# Side-chain substitutions in a minibinder against an AraC family regulator

The surface covered by the binder is a stretch of helices and connecting loops on an AraC family transcriptional regulator from Listeriaceae. It combines exposed aromatic rings, small polar groups and positively charged side chains. The binder is a largely helical protein of 71 residues. All structures and all effects on binding described here come from calculation, and none has been measured.

Target sequence: PKKEAATSSKTSGEHKEIKQAIRYIKKNIHRSITLEEVANHVYLSPFYLSKLFKNELNINFINYVNEQKMLYAKEQLEKSDWAVHTIAKNLGFSRASYFCKVFKKEFKMTPKEYRDSLK

Starting binder sequence: LSLEEMIVLLQRIRERIQRIQEQMPEPNEDYSEDNEEADALSPDGIIDKILDKIYEILSYLIDVLFPILAQ

Folding the sequences together gives this model.
């Protein structure tokens, strides 16, 4: 459990760093993002940033980034006619097959199935 | 290694595995969304499954180590 030395309010000061991290992740969603680079951006150690994601969002850092990439992909499927492989490439996946696997894991259907469901 | 350092190291390893999976060649020359099962049986598809399992194990380890550090 959280130490007494950390502030008892986990919704106050820690909200600022998590929000800054989230903004940075969204701004750089087009490429691979590491825990270390985001931690450096918000002036935290990698461990402390990882702890914030677990404690505040109940998700580890890598899974959060993947979720955000998949949400961005879903939005692109809705608003554009871009090919699935183009969307994948724009998110840092040179392998469309892996992108589709991750998307299906997240949304329980392939990108093509999702786009077809929007009719 | 301290427990903190171990958690960070495990996360770095997971990041590397995911990056490999993102950049590996397609399992088949003519990949299609509709041919996922045939792609999974190719040599690269088998390697991908192995990497998925390692990723899952690392994720599990990280999840069990965090509560220990919750002190």
């Amino acid at each position: 459990p959280k130490k007494e030395a950390a502030t008892s309010s986990k919704t106050s000061g820690e909200h600022k760093e998590i929000k800054q991290a989230i903004r940075y992740i969204k701004k750089n969603i087009h490429r691979s993002i590491t825990l270390e680079e985001v931690a450096n951006h918000v002036y935290l150690s990698p461990f402390y940033l990882s702890k914030l994601f677990k404690n505040e969002l109940n998700i580890n850092f890598i899974n959060y980034v993947n979720e955000q990439k998949m949400l961005y992909a879903k939005e692109q499927l809705e608003k554009s006619d871009w090919a699935v492989h183009t969307i994948a490439k724009n998110l840092g996946f040179s392998r469309a097959s892996y992108f589709c696997k991750v998307f299906k894991k997240e949304f329980k259907m392939t990108p093509k199935e999702y786009r077809d469901s929007l009719k | 290694l301290s427990l903190e350092e171990m958690i960070v190291l495990l996360q770095r390893i997971r990041e590397r595995i995911q990056r490999i999976q993102e950049q590996m060649p397609e399992p088949n020359e003519d990949y299609s969304e509709d041919n996922e099962e045939a792609d999974a049986l190719s040599p690269d598809g088998i390697i991908d499954k192995i990497l998925d399992k390692i990723y899952e194990i690392l994720s599990y380890l990280i999840d069990v180590l965090f509560p220990i550090l919750a002190q």

Each design is built on, and compared with, the best one so far, called the incumbent. Substitutions are always in the binder, and residues of the target are marked as such.

## 1. Gln11Tyr + Asp63Asn

Gln11, in the first helix, rests against target Leu35 and hydrogen-bonds to target Ser50, while Asp63, in the third, forms a salt bridge with target Lys54. The predicted effect is strongly negative, and the starting design remains the incumbent. No reliable binding pose emerges. A bulky ring at 11 and a lost charge at 63 are both plausible causes.

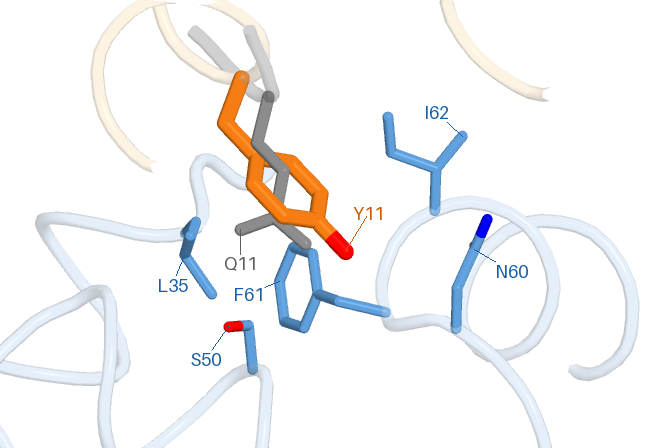
Gln11Tyr near target Leu35, Ser50 and Ile62, with the old side chain gray, the new one orange and target residues blue. Dashes in these pictures mark polar contacts in a single prediction; some don't hold up in repeat predictions, and the text doesn't count them.

## 2. Gln21His + Glu22Ser

At the end of the first helix, Gln21 hydrogen-bonds to target Tyr98, and Glu22 bonds to target Ser32 and lies against target Phe93 and Tyr98. The predicted effect is negligible, so the incumbent stands. Those side-chain bonds disappear, but both new residues still meet the aromatic patch, and Ser22 keeps the backbone pairing with target Ser94 and Arg95. That pairing may matter more than the side chains.

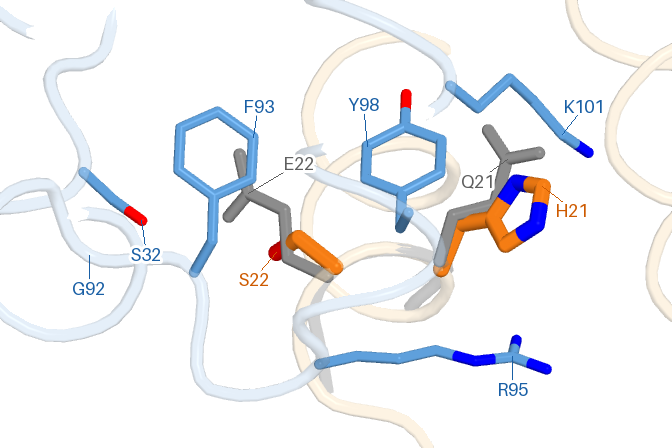
Gln21His + Glu22Ser among target Ser32, Phe93, Arg95 and Tyr98.

## 3. Tyr31Thr + Tyr55Asn

Tyr31, in a loop, leans on target Ser97, and Tyr55, in the third helix, only grazes target Ile62, Asn63 and Asn66. Replacing both has a negative predicted effect, and neither change is kept. The binder cannot be placed with confidence. The rings may fill space or support the binder's fold, though their roles cannot be separated here.

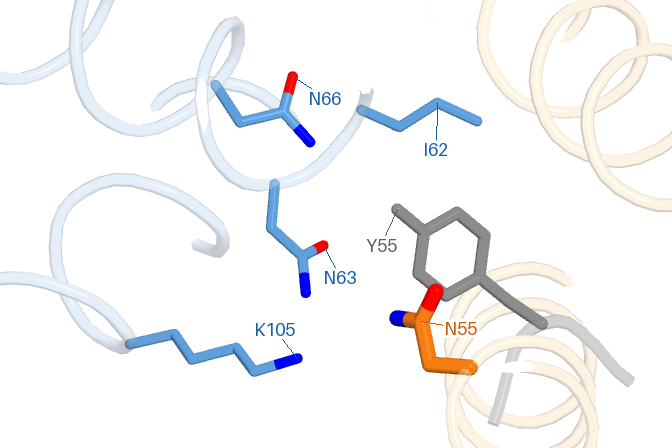
Tyr55Asn, overlaid on the earlier pose, beside target Ile62, Asn63 and Asn66.

## 4. Glu22Ile + Asp52Tyr

Glu22 adjoins the target loop that carries Phe93, and Asp52, in the third helix, pairs with target Lys101. For this design the predicted effect is severely negative, leaving the incumbent in place. Its pose is too uncertain to yield contacts. Since serine was tolerated at 22, suspicion falls on the lost salt bridge at 52, although branched isoleucine could also disturb the backbone pairing.

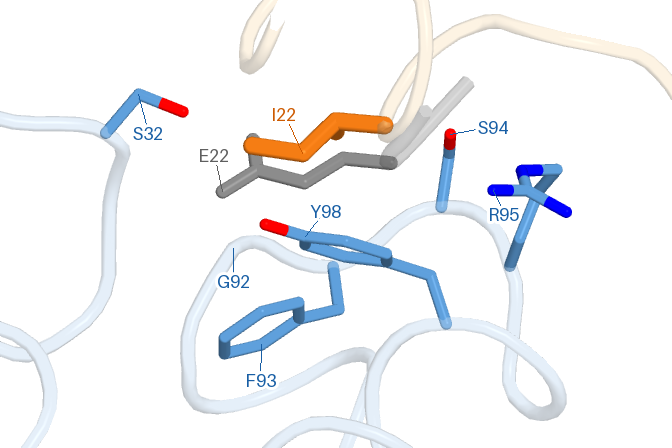
Glu22Ile with target Ser32, Phe93, Ser94 and Arg95.

## 5. Gln21Arg

Gln21 contacts the ring of target Tyr98, hydrogen-bonds to it, and reaches target Arg95 through its own backbone. The predicted effect is positive, and this design becomes the incumbent. Arg21 keeps the backbone bond and the ring contact, despite approaching the like charge of target Lys101. Its long chain and flat guanidinium group may cover the tyrosine better, but the contacts offer no clear explanation.

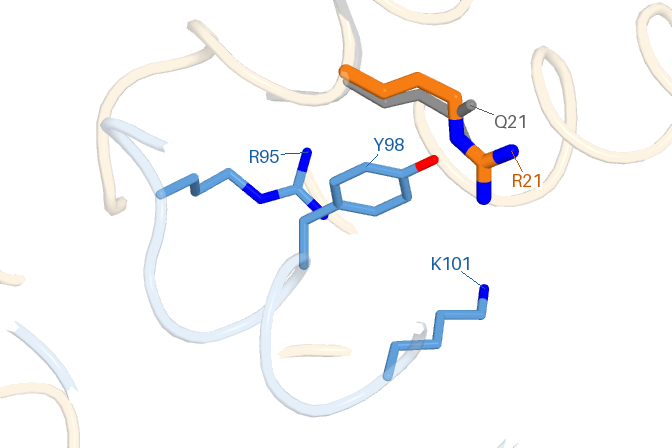
Gln21Arg alongside target Arg95, Tyr98 and Lys101.

## 6. Asp39Tyr + Pro67Asp

Asp39, in the second helix, hydrogen-bonds to target Ser97, whereas Pro67, in the third, has no persistent contact. Together the substitutions have a large positive predicted effect, and both join Arg21 in the new incumbent. Tyr39 bonds to target Arg95, Asp67 brushes target Lys54, and binder Gln18 trades target Asn66 for target Tyr98. The tyrosine may help secure the arginine, and removing proline may regularize the helix, but neither is tested alone.

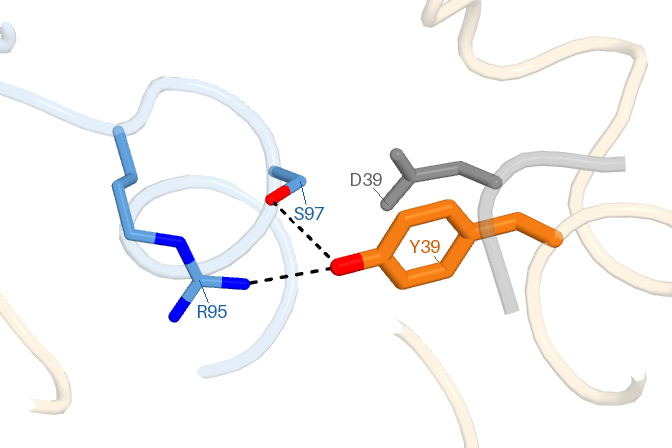
Asp39Tyr near target Arg95 and Ser97.

## 7. Glu33Gln

In the incumbent, the loop residue Glu33 contacts target Cys100, Thr110 and Lys112, hydrogen-bonding to the threonine and to the lysine's backbone. Removing its charge leaves predicted binding essentially unchanged, and Glu33 stays. Gln33 makes no lasting contact, which suggests that these peripheral interactions contribute little.

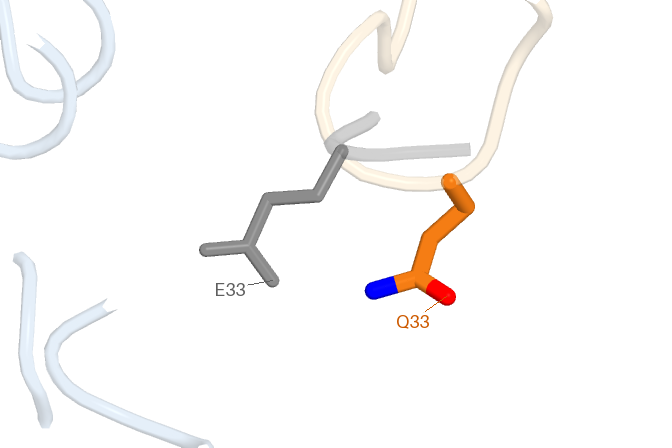
Glu33Gln, with the old binder overlaid on the new pose and no target residue near enough to be drawn.

## 8. Glu4Gln

Near the start of the first helix, Glu4 lies against target Phe47. The predicted effect is neutral, and the substitution is not adopted. Gln4 meets the same ring, so the contact probably depends on the length of the side chain more than on its charge.

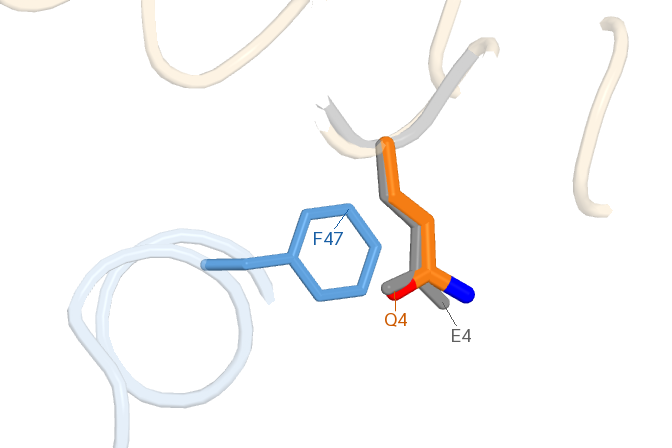
Glu4Gln beside target Phe47.

## 9. Ser59Glu

Ser59, in the third helix, is only just within reach of target Asn60. Here the predicted effect is negative, and the serine is retained. Glu59 hydrogen-bonds to target Asn60 and Asn63, but binder Arg14 shifts away from the former, and Gln18 loses target Ile62 and Tyr98. The new bonds may not repay the cost of confining a charge and displacing its neighbors.

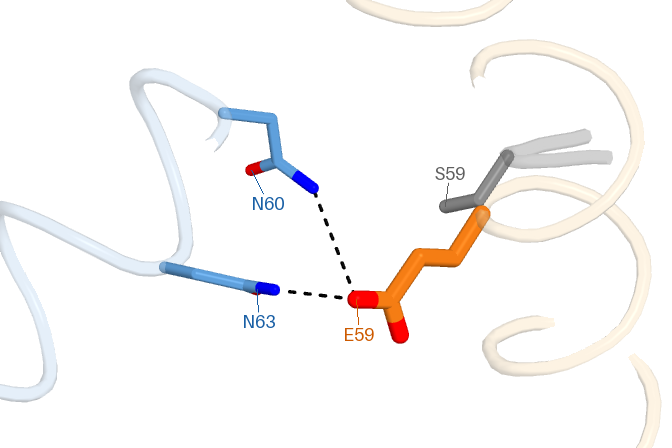
Ser59Glu with target Asn60 and Asn63.

## 10. Tyr55Lys

Tyr55 now sits against target Ile62 and hydrogen-bonds to target Asn63. Lysine has a negative predicted effect and is discarded. It merely skims target Asn63 and Asn66, and no longer covers the isoleucine. A flexible, charged chain appears to be a poor substitute for a ring that supplies both a nonpolar face and a hydroxyl.

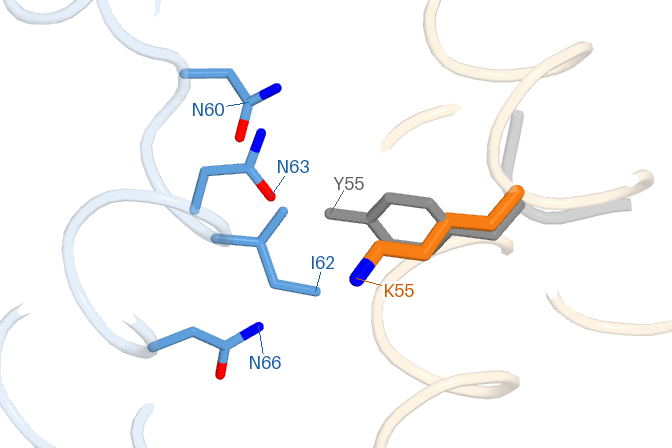
Tyr55Lys facing target Ile62, Asn63 and Asn66.

## 11. Gln11Phe + Ser59Glu

Gln11 hydrogen-bonds to target Ser50, and Ser59 lies at the fringe of target Asn60. The predicted effect of the pair is strongly negative, and the incumbent holds. Phe11 presses against target Leu35 and Ser50 without a hydrogen bond, while Glu59 again bonds to target Asn60. The loss exceeds that from Ser59Glu alone, implicating the phenylalanine, which may cover the serine hydroxyl without offering it a partner.

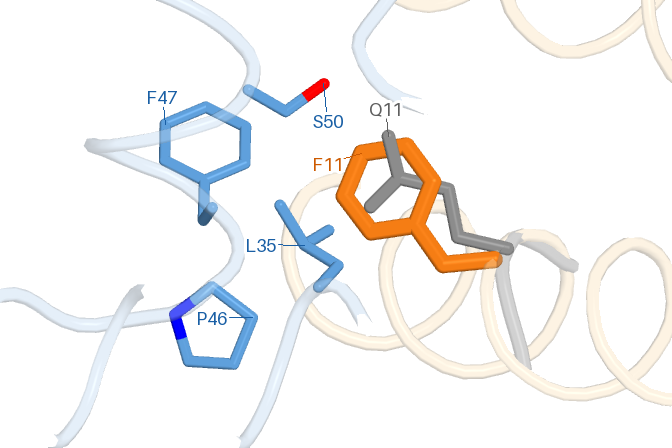
Gln11Phe among target Leu35, Pro46, Phe47 and Ser50.

## 12. Gln18Ile

From the first helix, Gln18 touches target Ile62 and hydrogen-bonds to target Tyr98. With isoleucine the predicted effect is negative, so glutamine remains. Ile18 preserves only the nonpolar contact, and nearby binder Arg21 loses its bonds to target Arg95 and Tyr98. The amide seems to help organize the polar network around the tyrosine.

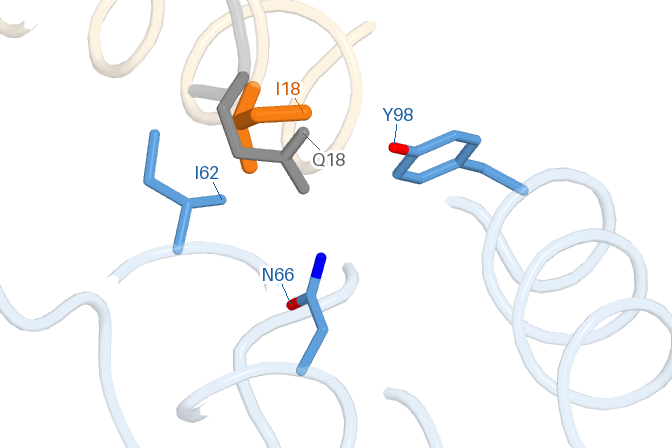
Gln18Ile near target Ile62, Asn66 and Tyr98.

## 13. Gln11Phe + Arg21Gln

This design alters Gln11, the partner of target Ser50, and reverts Arg21, which in the incumbent bonds to target Arg95 and Tyr98. A large negative effect is predicted, and both substitutions are dropped. Gln21 reproduces the arginine's contacts, while Phe11 meets target Leu35, Ser50 and Asn60 but again makes no hydrogen bond. The reversion may contribute, yet every design with a ring at 11 has fared very poorly.

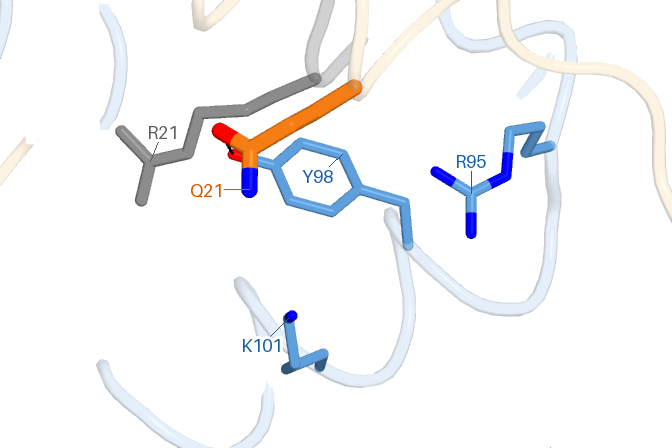
Arg21Gln with target Arg95, Tyr98 and Lys101.

## 14. Asp48Tyr

Asp48, in the third helix, forms a salt bridge with target Arg95. The predicted effect is negative, and the incumbent is unchanged. Tyr48 settles against target Tyr98, but the salt bridge is gone, as is the backbone bond from binder Arg21 to target Arg95. In this basic region, an added aromatic contact apparently cannot replace a complementary charge.

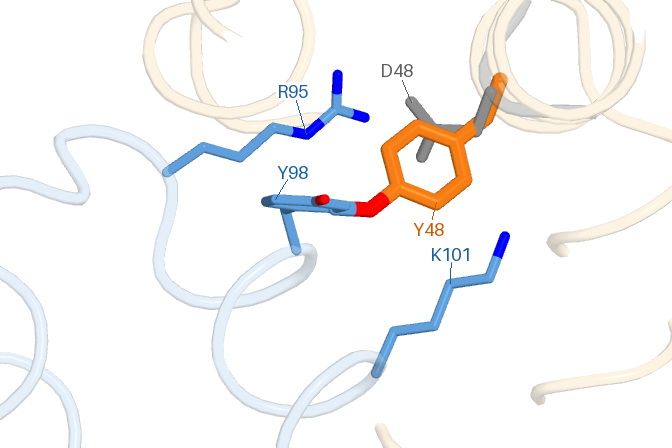
Asp48Tyr among target Arg95, Tyr98 and Lys101.

## 15. Tyr39Leu + Phe66Val

Tyr39 hydrogen-bonds to target Arg95, and Phe66, late in the third helix, nestles among target Phe47, Ser50, Lys51 and Lys54. Exchanging both for aliphatic residues has a negative predicted effect, so the rings stay. Neither replacement holds a contact. Leucine has no hydroxyl and valine is probably too short, but the share of each in the loss is unknown.

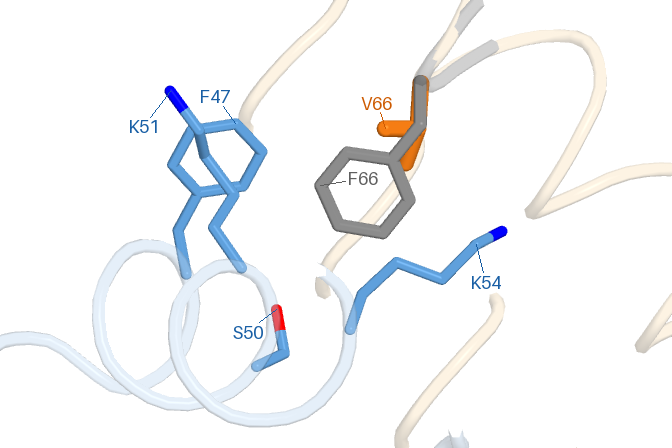
Phe66Val opposite target Phe47, Ser50, Lys51 and Lys54.

## 16. Ser59Glu + Asp63Asn

Ser59 makes marginal contact with target Asn60, and Asp63 pairs with target Lys54. The predicted effect is negative, and the design is set aside. Glu59 bonds to target Asn60, while binder Asn63 scarcely reaches the lysine. Ser59Glu alone gave a broadly similar result, so no clear extra cost can be assigned to the broken salt bridge.

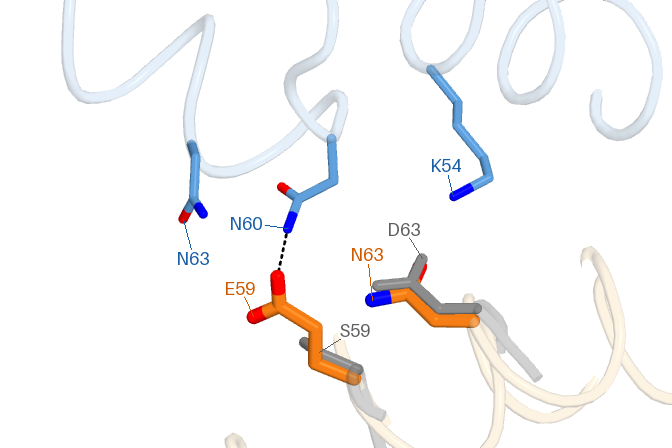
Ser59Glu + Asp63Asn with target Lys54, Asn60 and Asn63.

## 17. Glu33Ile

Glu33, which reaches target Cys100, Thr110 and Lys112, is replaced with a nonpolar residue. No appreciable effect on binding is predicted, and the incumbent continues. Ile33 leaves that patch and only grazes target Ser97, which binder Tyr31 no longer contacts. As with glutamine, the loop's contacts appear dispensable.

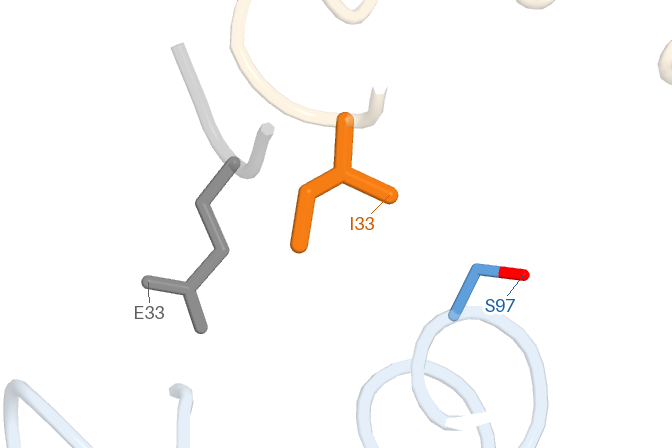
Glu33Ile near target Ser97, with the old binder overlaid on the new pose.

## 18. Asp67Tyr

Asp67 makes only a glancing contact with target Lys54. The predicted effect is again neutral, and aspartate is kept. Tyr67 finds no regular partner on the target. The gain in design 6 is therefore unlikely to rest on the charge at 67, and more probably reflects Tyr39, the removal of proline, or both.

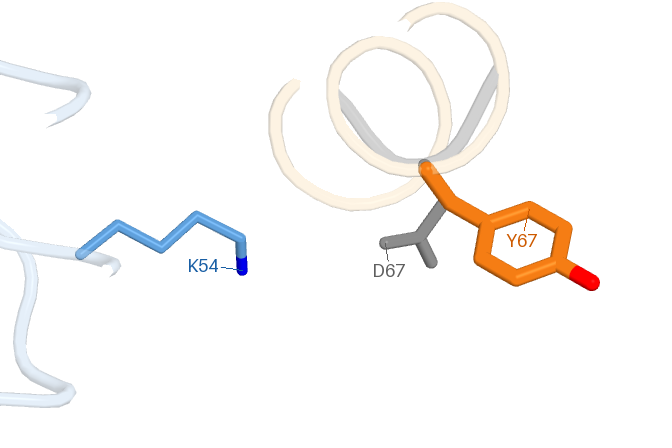
Asp67Tyr beside target Lys54.

## 19. Glu22Leu

Glu22 bonds to target Ser32, contacts target Phe93 and Tyr98, and pairs backbones with target Ser94 and Arg95. Leucine makes little predicted difference and is not carried forward. Of those contacts it retains the ones with target Phe93 and Ser94, just as serine did. This tolerance points further toward Asp52Tyr as the problem in design 4, without establishing it.

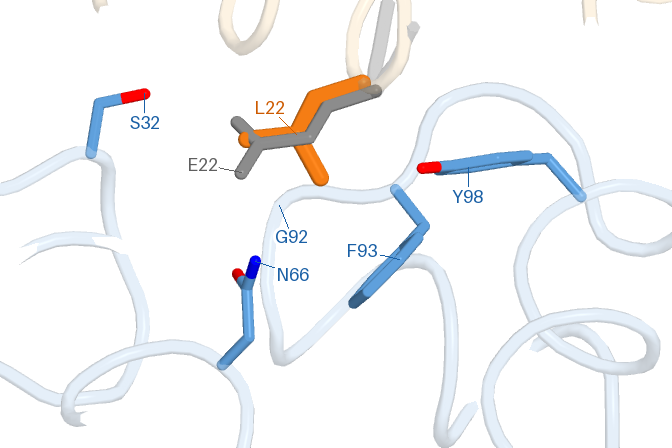
Glu22Leu among target Ser32, Phe93 and Tyr98.

## The best design and what the target favors

The best design overall is design 6, which carries Gln21Arg + Asp39Tyr + Pro67Asp. Its interface is modelled with confidence, and its predicted binding is far better than that of the starting binder.

Final binder sequence: LSLEEMIVLLQRIRERIQRIREQMPEPNEDYSEDNEEAYALSPDGIIDKILDKIYEILSYLIDVLFDILAQ

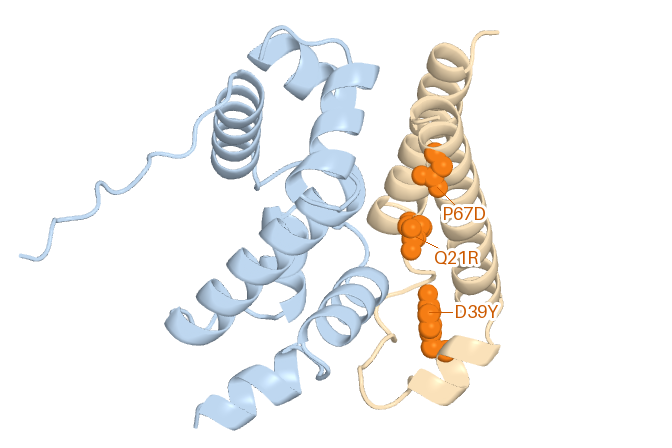
The final complex, with the target pale blue, the binder pale orange and the side chains that differ from the start as orange spheres.

The predictions favor a binder that surrounds target Arg95 and Tyr98 with complementary groups: an amide at binder position 18, arginine at 21 and an acid at 48. On the neighboring surface they favor a small residue at 59 and tyrosine at 55, against target Ile62 and Asn63. Glutamine at 11, bonded to target Ser50, is preferred to an aromatic ring. Evidence from paired substitutions, which is less certain, supports tyrosine at 39, an acid at 52 facing target Lys101, phenylalanine at 66 beside target Phe47, and a residue other than proline at 67.

Positions 4, 22, 33 and 67 tolerate some variation, with position 22 keeping its backbone bond to target Ser94 in the tolerated cases. The predictions argue against rings at 11, glutamate at 59, lysine at 55, and trading the polar partners of target Arg95 and Tyr98 for hydrophobic bulk.